# Mutating a minibinder against UPF0250 protein Thi970DRAFT_03327

The target is UPF0250 protein Thi970DRAFT_03327, from Chromatiaceae.

Target sequence: MTEAHGTVSVDPHASDAPESGETLLEFPSQFPIKAMGLAEQDIATLVLEILARHTDGVAPEQVRHRPSTNGKWLSVTVVFEAQSKAQLDAIYRELTAHEAIVYAL

Starting binder: QEERSERARRIFERIRRLMKAYLRSTGDSKNSDDILSILLEALAEVKDSPEILEYIYIRVKKFPALRLARQ

Predicted structure:
Amino acid sequence: MTEAHGTVSVDPHASDAPESGETLLEFPSQFPIKAMGLAEQDIATLVLEILARHTDGVAPEQVRHRPSTNGKWLSVTVVFEAQSKAQLDAIYRELTAHEAIVYAL
Amino acid sequence: QEERSERARRIFERIRRLMKAYLRSTGDSKNSDDILSILLEALAEVKDSPEILEYIYIRVKKFPALRLARQ
């Protein structure tokens, strides 16, 4: 009988990157996606479209928004159930790549 | 718990300083103040979660950029 405890065959690129051990998030978890852009843009629709590509969808009623003090910027928040860090990273990659999104938190 | 709350506060302050330093470097003080205010309010909504704050910090540190240069 071979004991499985003594040796771990590990591909350093595949399984134990130290950076992945740095996130304190546990999944699944409720995560508030926050994105900002010009108030004249339809930021809420853009965020929902991006989320639809990475989730089972989020109802438009779950989007909250708030204009900046001078009214130029709009911040939107969508709370959804995140399933993994990879999912969050993919969503934020799309948000930050989109021309209309000035910042994503 | 006090340790968790203190960790959240430390991370919050690190994010705040990073965003403020970046926005100051853009030279657009009017947009910078308005953007900083709305970002800090968004950050305050999660100020009690060191887990969410840590994730934000890792991203902001790697991508400090607001796309202000395109104004």

Every structure here, and every gain, loss or tie, is computed rather than measured.

## 1. What do p.Asp34Ala and p.Ile38Leu do to the starting binder?

The mutant ranks far worse. Both positions lie in the binder's second helix. Asp34 hydrogen-bonds to the target's Ser68, Thr69 and Asn70 loop, while Ile38 rests against target Ser68 and Ser75. Alanine cannot make those side-chain bonds, but the mutant has no reliable docked model, and neither mutation can be singled out. The starting design remains the incumbent, the best so far.

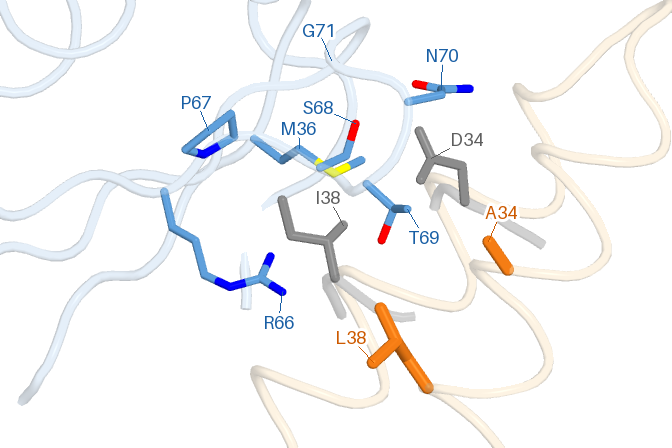
p.Asp34Ala and p.Ile38Leu, overlaid on the earlier pose near target Ser68 and Asn70, with old side chains gray, new ones orange and target residues blue. The close-ups each come from a single predicted structure, whose polar contacts are dashed; the description keeps to bonds found in a majority of the models.

## 2. How does the binder take p.Glu45Ala with p.Tyr55Thr?

Predicted binding is greatly reduced. Glu45, in the second helix, forms salt bridges with target Lys34 and Arg64, whereas alanine makes no lasting contact. Tyr55, in the third helix, lies against target Leu25, Phe31, Leu88 and Tyr92 and hydrogen-bonds to Asp89. The much smaller threonine keeps only Phe31 and adds a bond to target Thr23. Either loss could be costly.

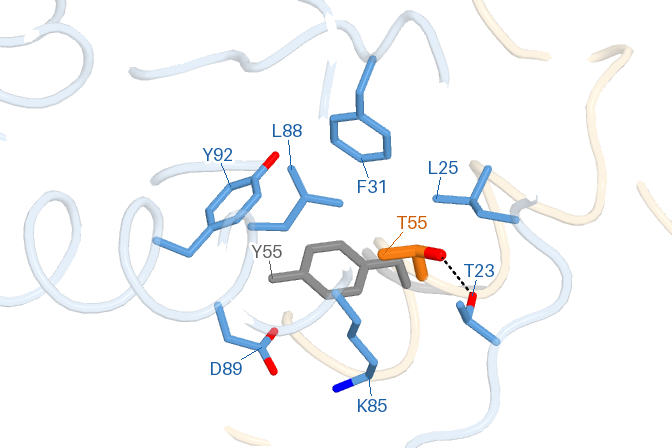
p.Tyr55Thr beside target Thr23, Leu25, Phe31, Leu88, Asp89 and Tyr92.

## 3. Does shortening a side chain with p.Glu51Asp matter?

Predicted binding is essentially unchanged, so the incumbent stays. Both acids, at this third-helix position, lie against target Leu24 and Leu25. The contact apparently does not need glutamate's extra reach.

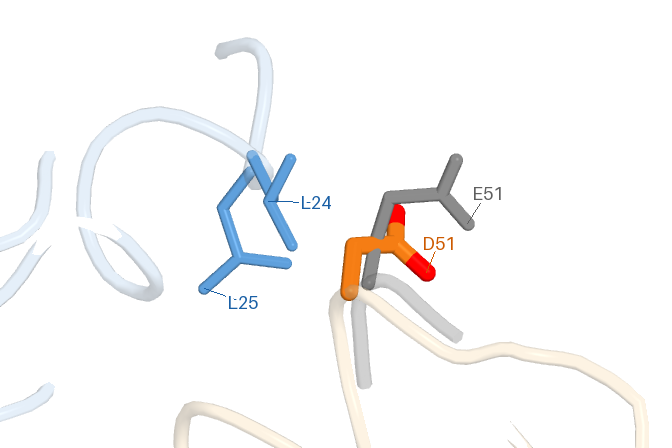
p.Glu51Asp beside target Leu24 and Leu25.

## 4. What comes of trading charge for a hydrocarbon in p.Lys30Ile?

This mutant ranks level with the incumbent and is not kept. Neither side chain at this second-helix position holds a contact with the target, which may explain the indifference. Binder Met19 picks up target Tyr103, without evident benefit.

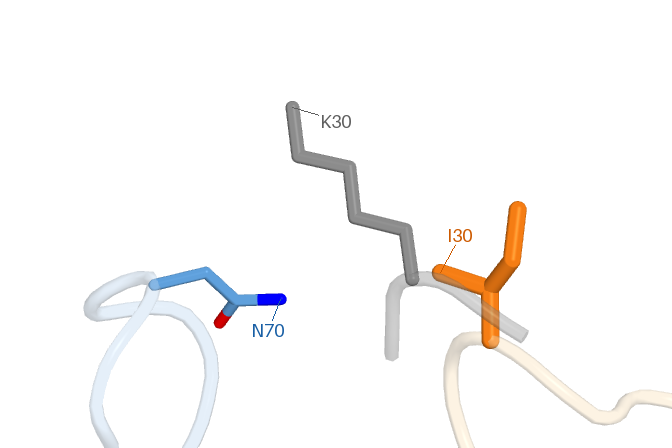
p.Lys30Ile near target Asn70.

## 5. And the opposite trade, p.Ile38Lys?

The binder is predicted to bind much more weakly, and no dependable pose emerges. Lysine would put a positive charge where isoleucine meets target Ser68 and Ser75, close to target Arg66. Repulsion or the cost of burying a charge could be responsible.

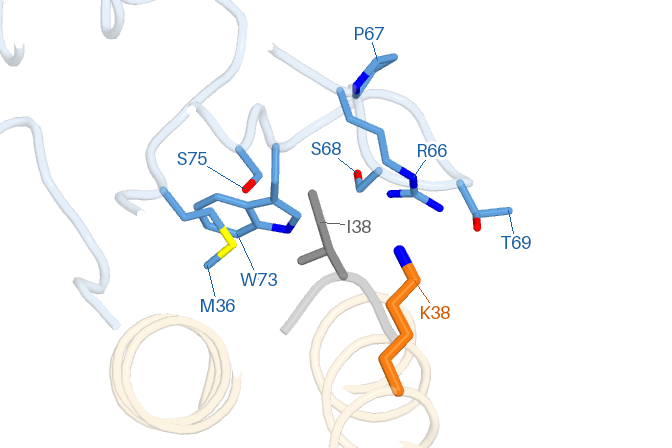
p.Ile38Lys, overlaid on the earlier pose near target Met36, Arg66, Ser68 and Trp73.

## 6. What happens when p.Ile38Leu is paired with p.Phe63Arg?

The mutant ranks better and becomes the incumbent, carrying both mutations forward. Leu38 retains target Ser68 and Ser75 and also reaches Met36, Arg66, Trp73 and Leu74. Leucine branches farther from the backbone than isoleucine, which may suit this strand surface.

In the loop after the binder's third helix, Phe63 has no steady partner, and Arg63 only grazes target Thr96. Elsewhere, binder Leu39 replaces Ile35 against target Met36, and binder Asp34 loses its bond to the side chain of target Asn70. The gain belongs to the pair of mutations.

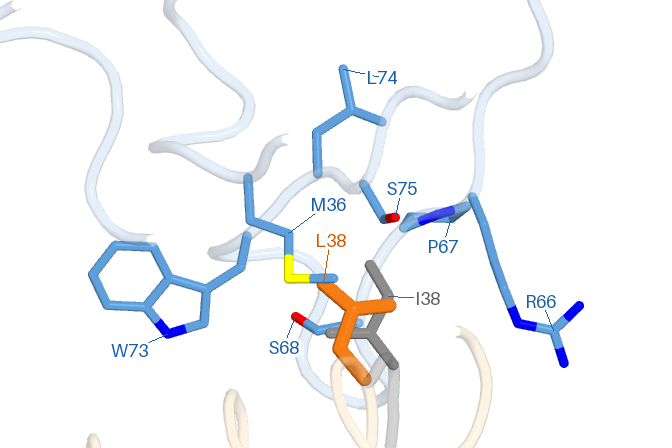
p.Ile38Leu among target Met36, Arg66, Ser68, Trp73, Leu74 and Ser75.

## 7. How does p.Asp34Glu, which keeps the charge, compare?

It ranks far worse, with no trustworthy docking. The incumbent's Asp34 hydrogen-bonds to target Ser68 and the backbone of Thr69 and Asn70, and lies against Trp73. Hydrogen bonds are sensitive to geometry, and an extra carbon probably carries the carboxylate out of position.

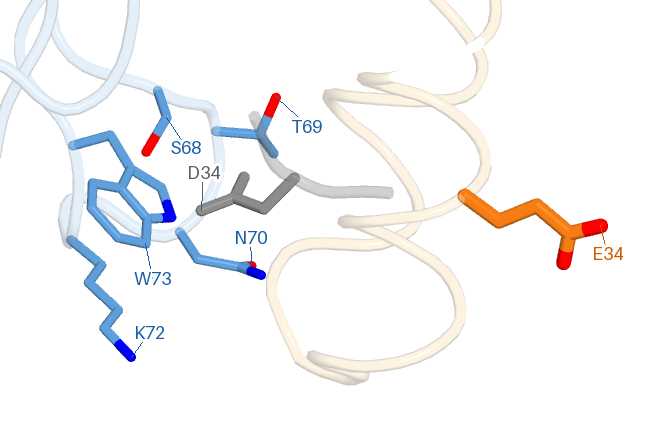
p.Asp34Glu, overlaid on the earlier pose beside target Ser68, Thr69, Asn70 and Trp73.

## 8. What does a charge reversal, p.Arg67Glu, do?

It leaves predicted binding about the same, and the incumbent stands. Arg67, in the binder's closing loop, hydrogen-bonds to the backbone of target His98, while glutamate finds no regular partner. Binder Asn31 gains target Lys72, and Asp34 regains its bond to the target's Asn70 side chain. The loop's bond seems dispensable, or its loss is offset.

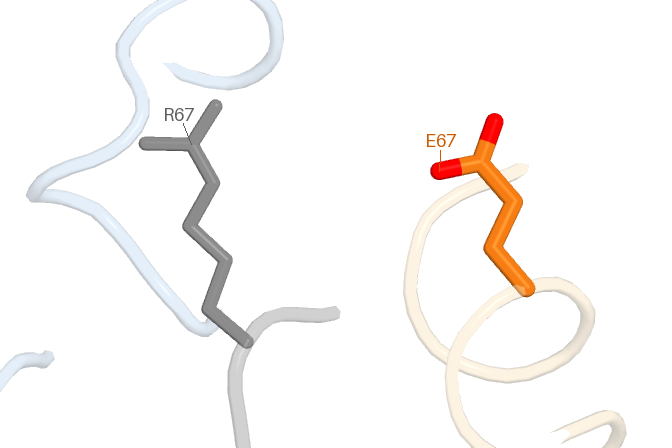
p.Arg67Glu, with the old binder overlaid on the new pose and no target residue near enough to draw.

## 9. What about another reversal, p.Asp34Lys?

Predicted binding is sharply reduced, and the mutant cannot be placed with confidence. The target's loop from Ser68 to Asn70 offers hydrogen-bond donors that suit aspartate. Lysine is longer and is itself a donor, so it is unlikely to reproduce that arrangement.

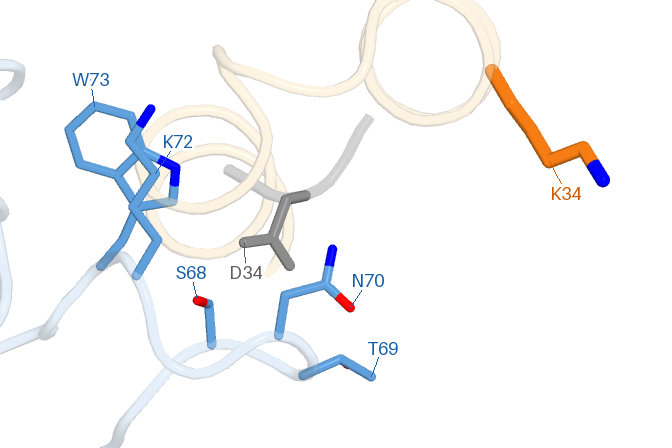
p.Asp34Lys, overlaid on the earlier pose beside target Ser68, Thr69 and Asn70.

## 10. How do the hydrophobic swaps p.Leu43Val and p.Ile56Leu fare?

Together they rank worse. Position 43, in the second helix, skims target Leu105 before and after, and position 56, in the third, stays against that same leucine. Binder Leu68 and Gln71 let go of target Trp73, but that also happens in the neutral p.Arg67Glu mutant. The contacts do not explain this decline.

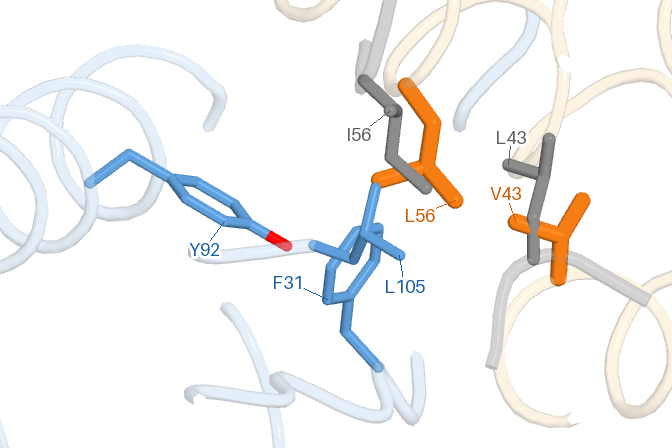
p.Ile56Leu and p.Leu43Val near target Phe31, Tyr92 and Leu105.

## 11. What is the effect of p.Leu38Met with p.Arg59Val?

This mutant is predicted to bind more weakly. Met38 keeps most of leucine's neighbors but loses target Arg66. In the third helix, Arg59 lies along target Tyr92 and Leu105 and hydrogen-bonds to the backbone of Ala104. Valine, short and nonpolar, retains only Tyr92. The lost bond is a plausible cause, though methionine may contribute.

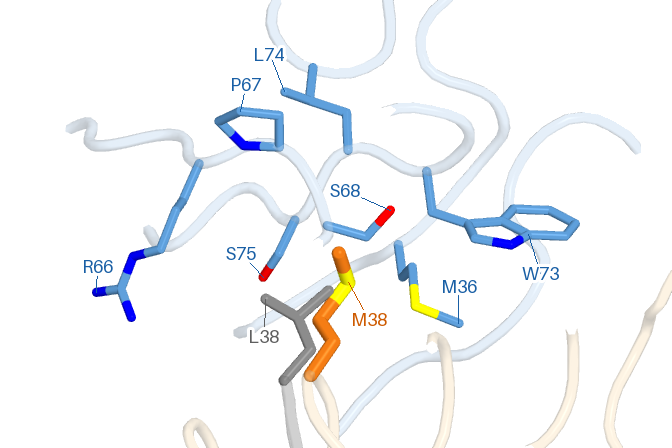
p.Leu38Met among target Met36, Arg66, Ser68, Trp73 and Ser75.

## 12. Where do p.Asp34His and p.Arg67Ala leave the design?

They leave it ranked far worse, without a credible pose. Histidine puts a bulky ring where aspartate meets the target's Ser68 loop, and alanine cannot make arginine's bond to target His98. Since losing Arg67 is tolerated in mutant 8, position 34 is the likelier cause, though it is not isolated here.

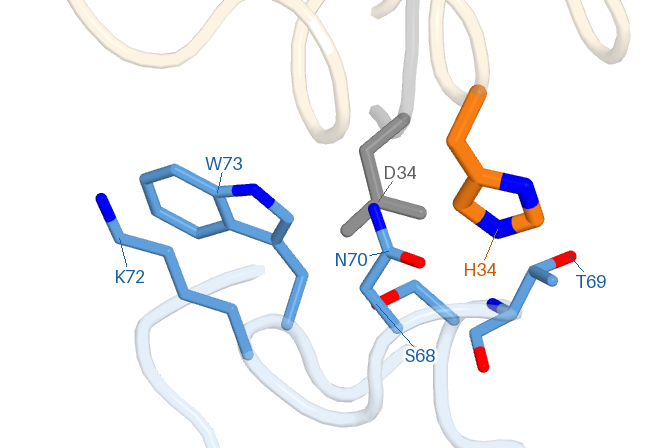
p.Asp34His, overlaid on the earlier pose beside target Ser68, Asn70 and Trp73.

## 13. What if p.Arg63Phe restores the original loop residue?

Predicted binding is heavily reduced, and the docking becomes uncertain. Arg63 only brushes target Thr96, so its contacts do not account for this.

The mutant is simply the starting design plus p.Ile38Leu. Leucine alone therefore does not deliver the gain in mutant 6, and it appears to need Arg63. It also follows that the drop in mutant 1 cannot be pinned on Ala34.

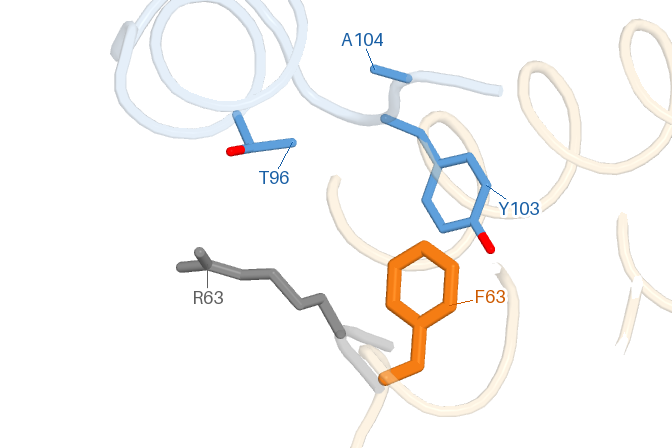
p.Arg63Phe, overlaid on the earlier pose near target Thr96, Tyr103 and Ala104.

## 14. How does the interface respond to p.Glu45Arg and p.Arg59Gln?

The mutant ranks far worse and yields no convincing complex. The incumbent's Glu45 pairs with target Lys34, so arginine would set like charges together. Glutamine at 59 can still donate hydrogen bonds, but may fall short of the target's Ala104 backbone. Their effects cannot be separated.

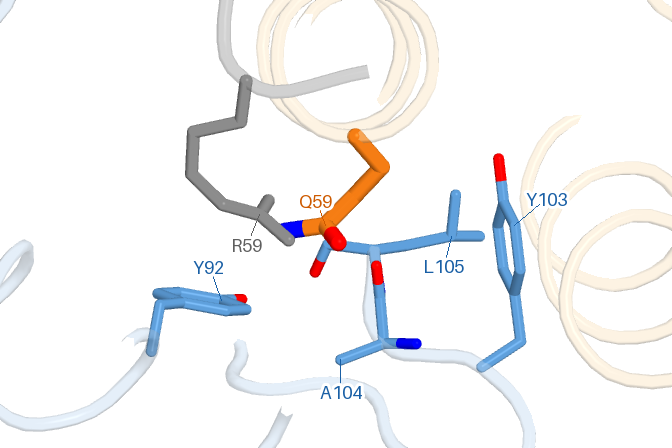
p.Arg59Gln, overlaid on the earlier pose near target Tyr92, Ala104 and Leu105.

## 15. Does p.Arg7Leu, in the first helix, make a difference?

The ranking is about the same, and the mutation is not adopted. Arg7 has only a glancing contact with target Leu24, and leucine has no steady one. Elsewhere, binder Ile15, Tyr22 and Leu23 gain contacts while Leu39 and Leu68 lose some. Position 7 looks peripheral.

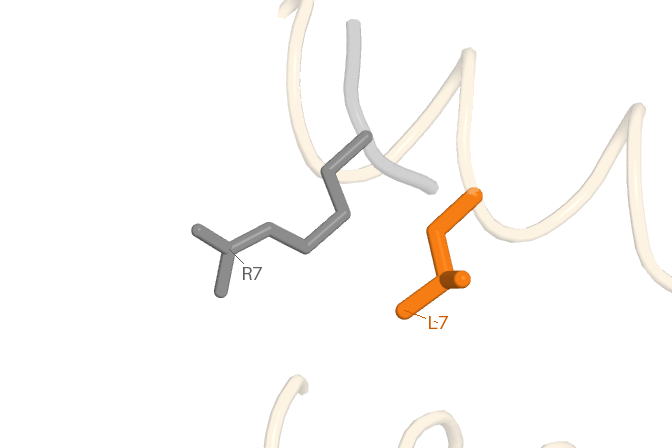
p.Arg7Leu, with the old binder overlaid on the new pose and no target residue within drawing range.

## 16. What follows when p.Leu39Asn makes a hydrophobic contact polar?

Predicted binding holds steady, so the incumbent remains. Leu39, in the second helix, touches target Met36, Tyr103 and Leu105, and asparagine keeps only Met36. Binder Tyr22 now meets target Tyr103, which may compensate. Touching hydrophobic neighbors does not by itself make a residue essential.

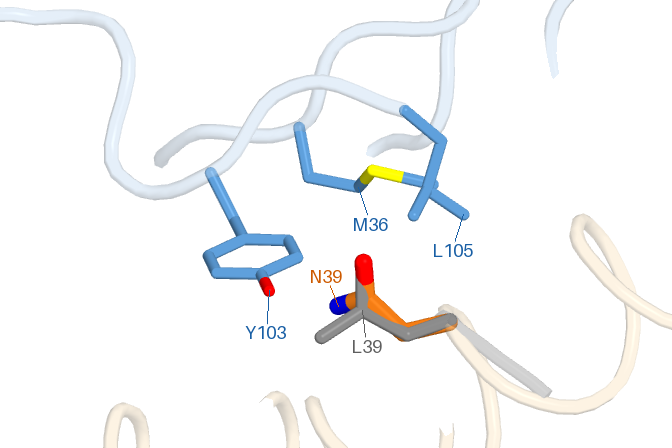
p.Leu39Asn beside target Met36, Tyr103 and Leu105.

## 17. What does removing a charge with p.Glu45Leu do?

The mutant is predicted to bind far more weakly. Leucine still touches target Lys34 but cannot form a salt bridge. The pose shifts, separating binder Leu38 from target Leu74 and binder Leu39 from target Met36, and breaking binder Arg59's bond to target Ala104. This single mutation suggests that Glu45 helps position the whole binder, consistent with mutants 2 and 14.

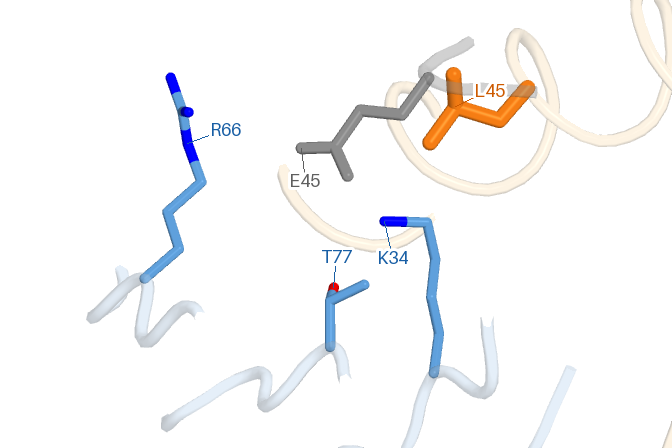
p.Glu45Leu beside target Lys34, Arg66 and Thr77.

## 18. How does p.Met19Leu compare with the incumbent?

Predicted binding is improved, and this mutant takes over as incumbent. Met19, in the first helix, makes only marginal contact with target Tyr103 and Leu105, whereas leucine settles against Tyr103. Its less flexible, branched side chain may sit more steadily on the aromatic ring.

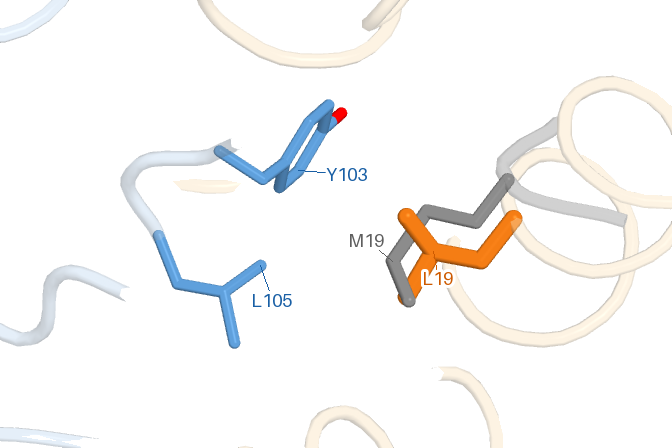
p.Met19Leu beside target Tyr103 and Leu105.

## 19. What does p.Asp34Glu do with Leu19 in place?

Once again it ranks far worse, with no reliable pose. Asp34 still bonds to target Ser68 and the backbone of Thr69 and Asn70 in the incumbent. The repeated result supports the inference that this loop selects for length as well as charge.

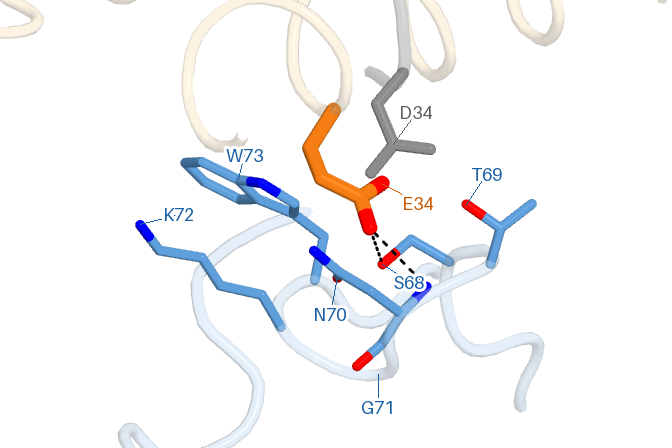
p.Asp34Glu beside target Ser68, Thr69, Asn70 and Trp73.

## What does this target want from a binder?

The best design overall is mutant 18, which carries p.Met19Leu, p.Ile38Leu and p.Phe63Arg. It ranks better than the starting design, and its interface is modelled with confidence.

Final binder: QEERSERARRIFERIRRLLKAYLRSTGDSKNSDDILSLLLEALAEVKDSPEILEYIYIRVKKRPALRLARQ

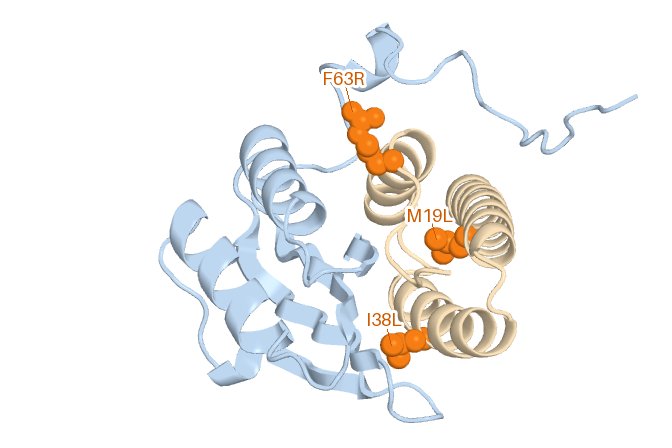
The final complex, with the target pale blue, the binder pale orange and side chains that differ from the start as orange spheres.

The predictions favor two acidic anchors on the binder's second helix. Asp34 fits the target's Ser68 to Asn70 loop, and Glu45 pairs with target Lys34, Arg64 and Arg66 in the final model. Between them, they favor Leu38 against the target's strands around Trp73, provided Arg63 accompanies it. On the first helix, they prefer leucine to methionine at 19, against target Tyr103.

On the third helix, the models support keeping aromatic Tyr55, which combines hydrophobic packing with hydrogen bonds to target Asp89, and long Arg59, which reaches the target's Ala104 backbone. Both are changed only in double mutants, so that evidence is less direct. Binder positions 7, 30, 39, 51 and 67 each tolerate the substitution tried alone there.

The predictions argue against lengthening Asp34 or reversing its charge, removing the acid at 45, placing lysine at 38, restoring Phe63 alongside Leu38, and combining Val43 with Leu56.